Editing an antibody Fv against an anaerobic benzoate catabolism regulator

The target is an anaerobic benzoate catabolism transcriptional regulator from Bacteroidota, or possibly one domain of it.

Target sequence: MNDILYRIGRRIVQIRTERGISQQDLAARCNFEKSNMSRIEYGRTNMTLVTLLTISRALGVKLRDLVDVE

Starting Fv: VH: QVQLQQSGPRLVRPSQTLSLTCAISGDSISKQLSYWSWIRQSPSRGLEWLGRTYWDGEWNNDYAVSVKSRITVNPDTSRNQFTLQLNSVTPEDTALYYCARVQEKFKGRGLEKSFYWGQGTLVTVSS VL: QSALTQPASVSGSPGQSITISCTGTSSDIGDLSPVNWYQQHPDKAPKVLLYEDSKRPSGVSSRFSGSKSGNTASLTISGLQAEDQADYHCSSRTDDKLPVFGGGTKLTVL

Predicted structure:
């Protein structure tokens, strides 16, 4: 059921690692606690669309790039 | 073909440090989306994940709460290996120890995972 | 004291279907905690049969299937064969993303 949250989280990790952005750096860019970023990246939280948009802007990608997962 | 080859002593005295090595061939320890773990197995506790190291622009570690005060997992990029150090061992640390890799890869929109295991090292903690 | 509860043993005859359960708390097994299943033959490392509740790695027979409902994950083996005799383990992740394992289930093929 919430496999989508997990797959979105792993897509975030894929994109940030491709761009050389650590979890700590992404959390800082988004003004998130590192633990909250970790929960997002493992699909342990049901984040809002606004949260996803914030992450996409911090990564320099479009919101669709984060959610285009199976 | 990725292979994980374990080495280390099979007998350790109580209060000493257990040290094991996992040598990696066929890929780099610095491969992104790769997570390098130690897992042990004993009759009394079954399978037990101990900790991991991984590279994502910096080296990261995660450790199980039960061993966090005693464990260190270190990457060694020059030798393409990672190690387990478990301090202050007792007979309850007697177990079959495995190193393992999880590699994640998106294939288009789908997330795929590949799993690799070392051959296992039986470590006995006894006086 | 495994975090996840599995039956200690199950048995079945060739050709039958059997199911092995894996039960935890809502934080250990639930909508947010993907479950893996492992097969382990004597003196060998575990082999991943299923990950993310029901996905099969390349090379794993479609006789192995998985499901999850509430706080219970299930591994089903259809068309039971002699080589299926092994130990079976489940794992998930805690709220802190740390892996936890079940106690294991010994499957005997009669």

The site centers on a helical stretch of the target carrying Y6, R10, R11 and R16, and extends to Y42, the loop residue R44 and the D68–E70 tail. Binder residues are labeled heavy or light and numbered sequentially along each chain. All structures and binding changes here are computed, and none is confirmed by measurement. Each trial edits the best design so far, called the parent.

1. Heavy R109E + K113G vs. the parent: predicted advantage to the parent. In the parent, heavy R109 lies along the target's tail and forms a salt bridge with D68, while heavy K113 hydrogen-bonds to target Y6. Glutamate would bring negative charge to an acidic tail, and glycine has no side chain to offer Y6. Either could hurt, but the variant has no reliable pose and the two effects cannot be separated.

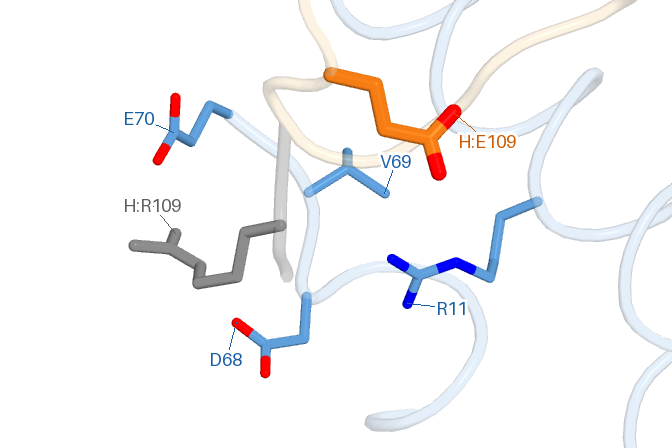
Heavy R109E overlaid on the parent's pose near target D68, V69 and E70, with the old side chain gray, the new one orange and target residues blue. Here and below, any dashes link polar atoms that lie close in one sampled model; some don't hold up in repeat predictions, and the text doesn't count them.

2. Heavy D56S makes predicted binding much weaker. This CDR-H2 aspartate forms a salt bridge with target R16, and with serine there the Fv cannot be placed with confidence. A short, neutral hydroxyl is probably a poor substitute for a carboxylate facing arginine.

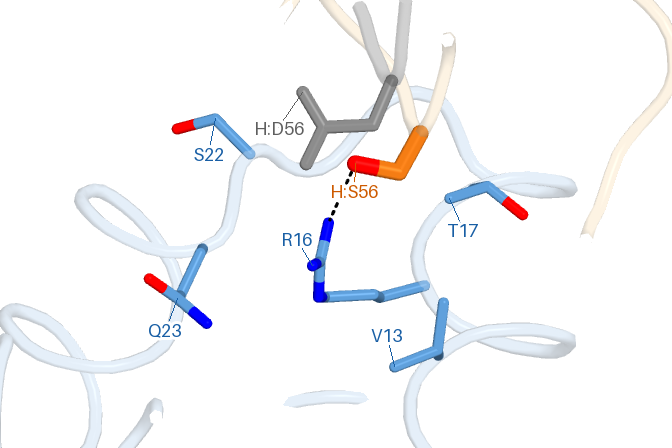
Heavy D56S beside target R16, S22 and Q23.

3. Our model suggests that light P34L enhances recognition of the target, so the variant becomes the parent. Both proline and leucine rest against target Y6, and neighboring light S33 loses its hydrogen bond to target R44. Leucine may fit the aromatic ring better or relax CDR-L1, but the contacts alone don't explain the gain.

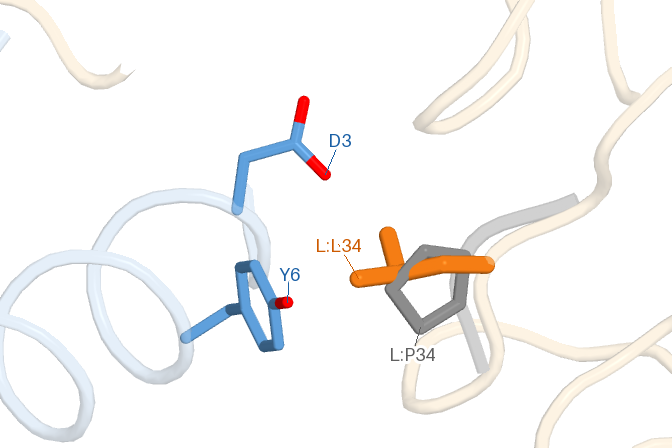
Light P34L beside target D3 and Y6.

4. Against the parent, heavy L33Y + D56Y is predicted to leave the Fv a far poorer binder. Heavy L33 normally sits against target V13 and Q14, and heavy D56 pairs with target R16. The variant finds no dependable pose. Losing that charge pair again is a plausible cause, though crowding by either tyrosine could contribute.

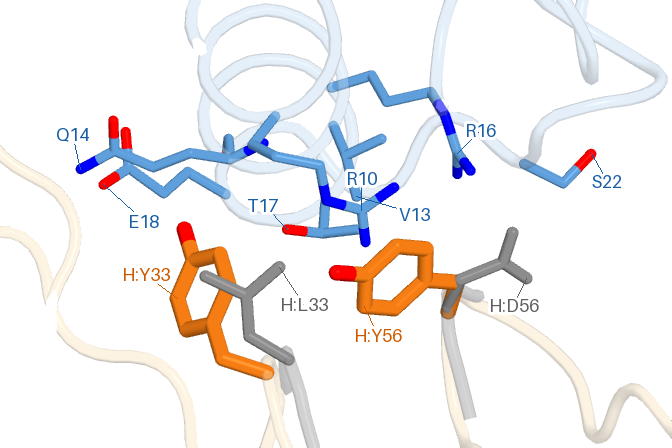
Heavy L33Y + D56Y overlaid on the parent's pose near target V13, Q14 and R16.

5. The heavy Y35F + light R93Q variant is compared with the parent, and its computed binding is worse. Without its hydroxyl, heavy 35 loses the hydrogen bond to target R10 and only grazes target Y42. Light R93 has just marginal contact with target Y42 and R44, and glutamine keeps a trace of the latter. The missing hydrogen bond is the more obvious suspect, but neither edit is tested alone.

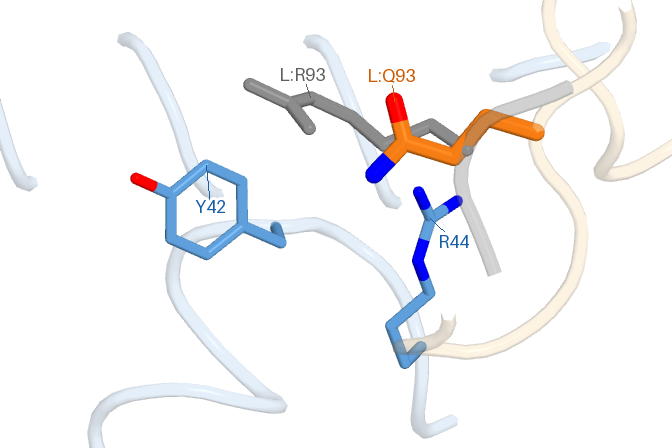
Light R93Q beside target Y42 and R44.

6. Heavy L111D + light D95Y vs. the parent: a large predicted advantage to the parent. Heavy L111 lies against target Y6 and R10, and light D95 forms a salt bridge with target R39 in this parent. One edit removes a hydrophobic surface and the other a charge partner. No trustworthy pose emerges, and either change could be responsible.

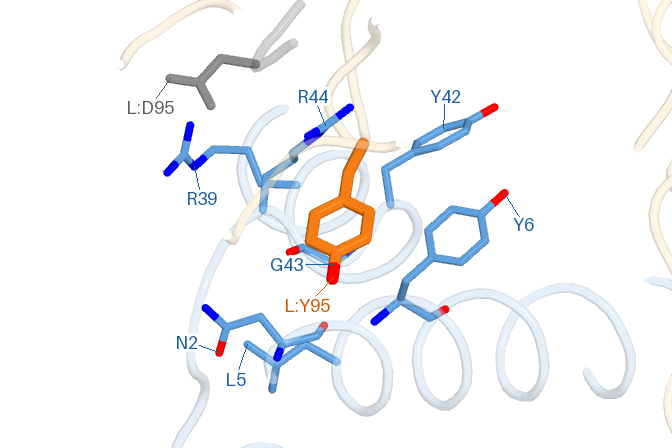
Light D95Y overlaid on the parent's pose near target R39, Y42 and R44.

7. Heavy E104I makes modeled binding much weaker. The CDR-H3 glutamate forms a salt bridge with target R10, and the isoleucine variant has no well-defined binding position. Several binder side chains surround R10, so a hydrocarbon here probably leaves an enclosed positive charge without a partner.

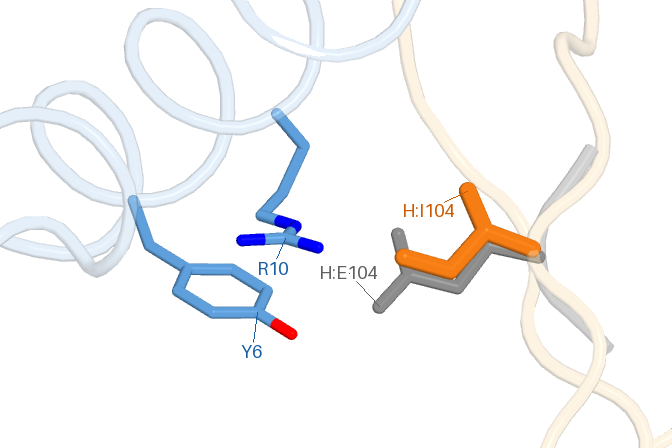
Heavy E104I overlaid on the parent's pose near target Y6 and R10.

8. Our model suggests that heavy F106W improves recognition, and the edit is carried forward. Tryptophan keeps phenylalanine's contacts with target R10, R11, Q14 and V69 and also reaches R7. Elsewhere, heavy D56 gains contact with target S22 while heavy L111 leaves target Y6. The broader indole likely suits this patch because arginines offer both aliphatic stems and flat, positive ends for a ring to lie against.

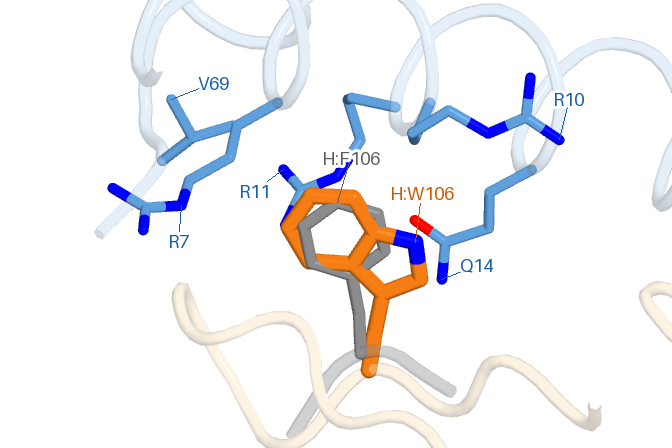
Heavy F106W among target R7, R10, R11, Q14 and V69.

9. Against the parent, heavy Y35D is predicted to give a far poorer binder. Tyrosine hydrogen-bonds to target R10, whereas aspartate makes no lasting target contact. Heavy Q32 also loses its hydrogen bond to the target T17 backbone, and heavy L33 comes off target Q14. An acid near arginine sounds attractive, but this one is probably too short to reach or to fill the ring's space.

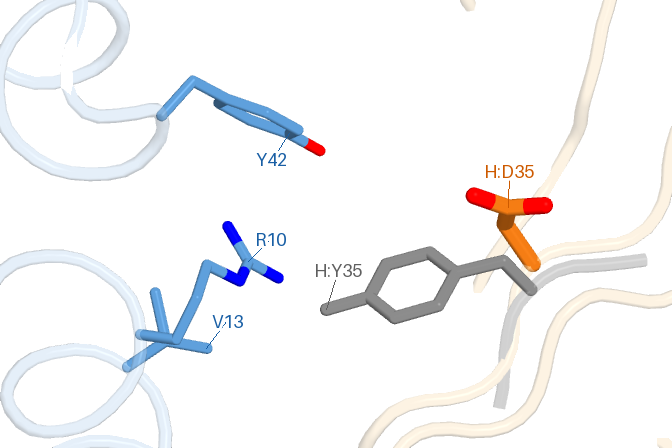
Heavy Y35D beside target R10, V13 and Y42.

10. The heavy Y35V + light L34Y variant is judged far worse than the parent in predicted binding. Valine cannot make heavy Y35's hydrogen bond to target R10, and tyrosine adds bulk where light L34 meets target Y6. The resulting pose is uncertain. This fits the earlier losses on replacing heavy Y35, although the light edit may share the blame.

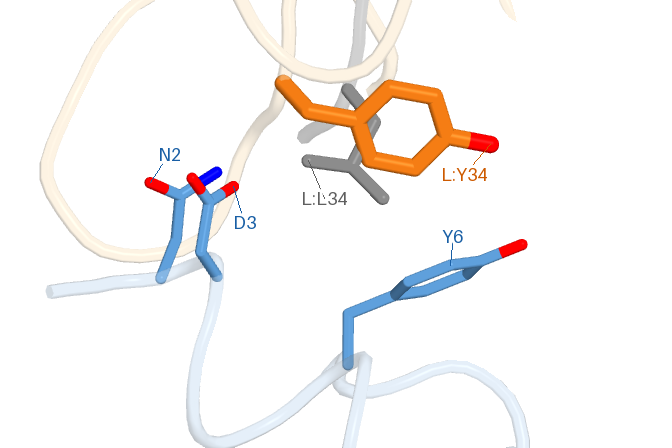
Light L34Y beside target N2, D3 and Y6.

11. Heavy D56R vs. the parent: the prediction strongly favors the parent. Here the aspartate pairs with target R16, touches S22 and hydrogen-bonds to the Q23 backbone. Arginine, which yields no convincing pose, would put a long, positive side chain beside R16. Taken with the serine and tyrosine variants, this suggests the position needs its negative charge.

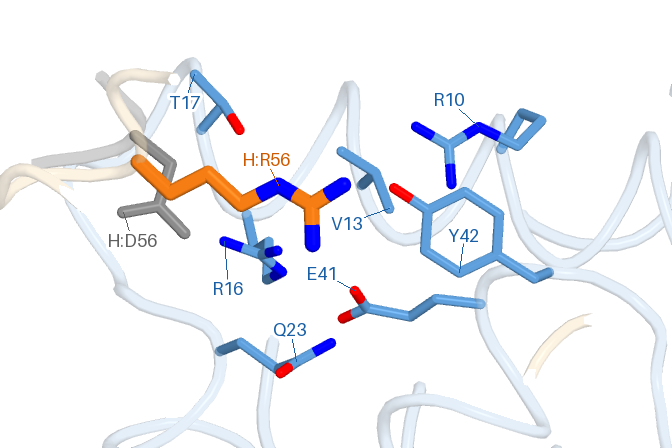
Heavy D56R overlaid on the parent's pose near target R16, T17 and Q23.

12. Light S33E + K97D makes predicted binding stronger, and both edits join the parent. Before, light S33 only brushes target R44 and light K97 sits near the similarly charged target K34. Now both acids form salt bridges with target R44, and light D97 also rests against target Y42. Light R93 gains a hydrogen bond to the Y42 backbone but comes close to R44's positive charge, while light L32 leaves R44 and heavy D56 releases target S22 and Q23. Better charge matching likely outweighs these costs, though neither edit can be credited alone.

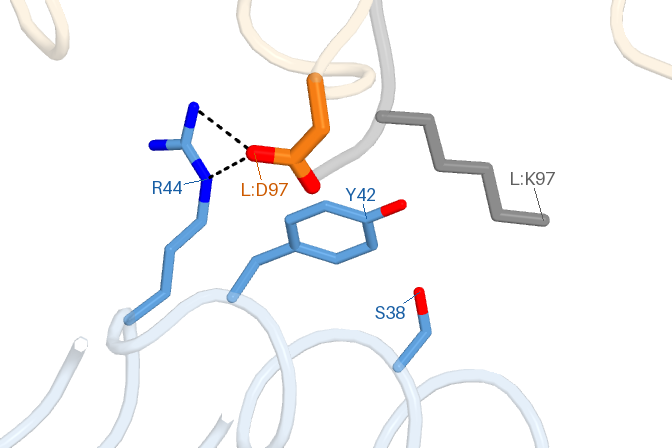
Light K97D beside target S38, Y42 and R44.

13. Our model suggests that heavy W106F + light D97R hinders recognition. Phenylalanine gives up the contact with target R7. Light R97 still touches target Y42 and hydrogen-bonds to S38, but loses the salt bridge to R44, which light D95 picks up. Undoing trial 8 probably costs something, and the charge reversal's share is unknown.

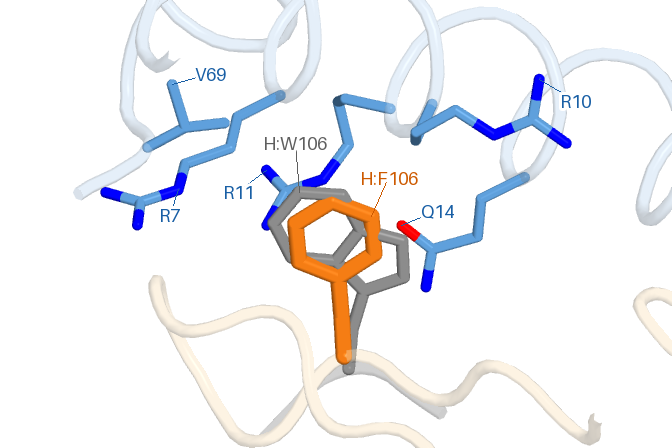
Heavy W106F among target R7, R10, R11, Q14 and V69.

14. Against the parent, heavy E104Q is predicted to leave the Fv a much poorer binder. Glutamine trades the salt bridge with target R10 for a hydrogen bond to target Y6, and heavy Q32 and L33 each lose a contact along the helix. Because glutamine is nearly the same shape as glutamate, this is good evidence that the charge itself matters.

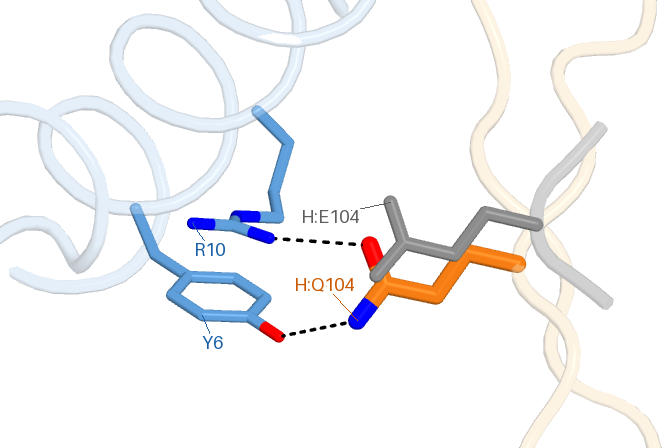
Heavy E104Q beside target Y6 and R10.

15. The heavy R109S variant comes out about equivalent in computed binding, so the parent stays. Serine loses the salt bridges to target D68 and E70, but keeps the packing along the tail and the backbone-to-backbone hydrogen bond with E70, and adds another hydrogen bond to that residue. The hold on the tail may therefore depend more on backbone pairing than on positive charge.

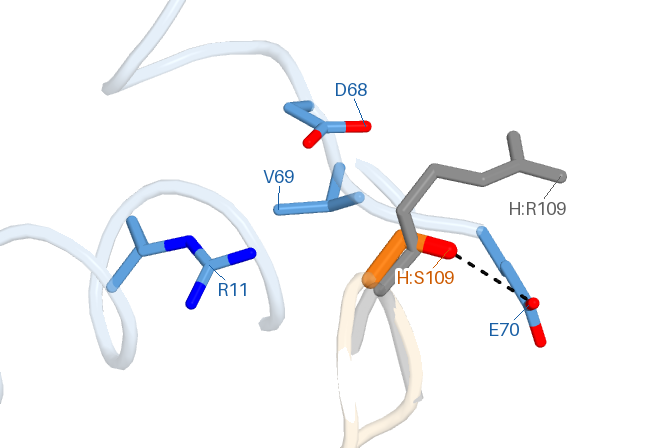
Heavy R109S beside target D68, V69 and E70.

16. Heavy K113W vs. the parent: the parent is predicted to win by a wide margin. Lysine's hydrogen bond to target Y6 disappears, and tryptophan only skims Y6 and R10. Heavy L33 and D56 gain contacts, but heavy W106 loses target R7 and light R93 loses its bond to the target Y42 backbone. The bulky ring seems to shift the interface without replacing the polar contact.

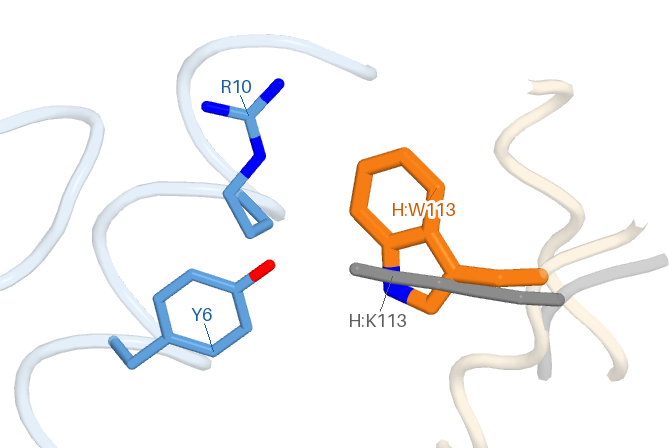
Heavy K113W beside target Y6 and R10.

17. Heavy E104Y makes predicted binding much weaker. Tyrosine lies against target R10 and hydrogen-bonds to target Y6, but the salt bridge is gone, and light E52 and D97 lose packing on target Y6 and R44, respectively. Aliphatic, amide and aromatic replacements all fare badly, which points to the missing carboxylate.

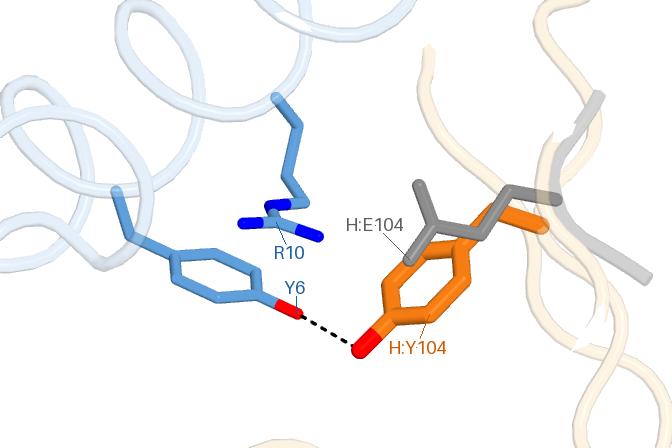
Heavy E104Y beside target Y6 and R10.

The best design overall comes from trial 12 and carries heavy F106W with light S33E + P34L + K97D. It is predicted to bind far better than the start, and its interface is modeled with confidence.

Final Fv: VH: QVQLQQSGPRLVRPSQTLSLTCAISGDSISKQLSYWSWIRQSPSRGLEWLGRTYWDGEWNNDYAVSVKSRITVNPDTSRNQFTLQLNSVTPEDTALYYCARVQEKWKGRGLEKSFYWGQGTLVTVSS VL: QSALTQPASVSGSPGQSITISCTGTSSDIGDLELVNWYQQHPDKAPKVLLYEDSKRPSGVSSRFSGSKSGNTASLTISGLQAEDQADYHCSSRTDDDLPVFGGGTKLTVL

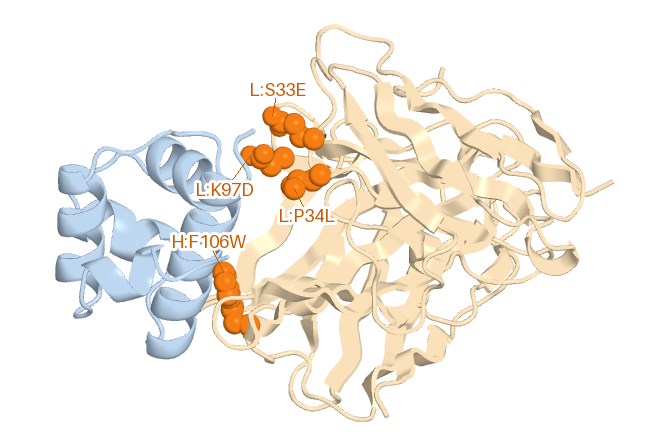
The final complex, with the target pale blue, the binder pale orange and side chains that differ from the start as orange spheres.

The predictions favor a binder that meets this target's arginines with well-placed acids: heavy E104 for target R10, heavy D56 for target R16, and light E33 and D97, introduced as a pair, for target R44. They also favor a broad aromatic at heavy 106 across target R7, R10 and R11, and a tyrosine at heavy 35 whose hydroxyl reaches R10. Around target Y6, they prefer leucine at light 34 and a hydrogen-bonding lysine at heavy 113. Heavy 109 accepts either arginine or serine against the tail.

The predictions argue most clearly against neutralizing heavy 56 or 104, reversing the charge at heavy 56, shortening heavy 35 to aspartate, and putting a bulky ring at heavy 113. Acids at heavy 109 and 111 appear only in unfavorable double edits, so the safer place for new negative charge is where it can reach a target arginine without giving up an existing contact.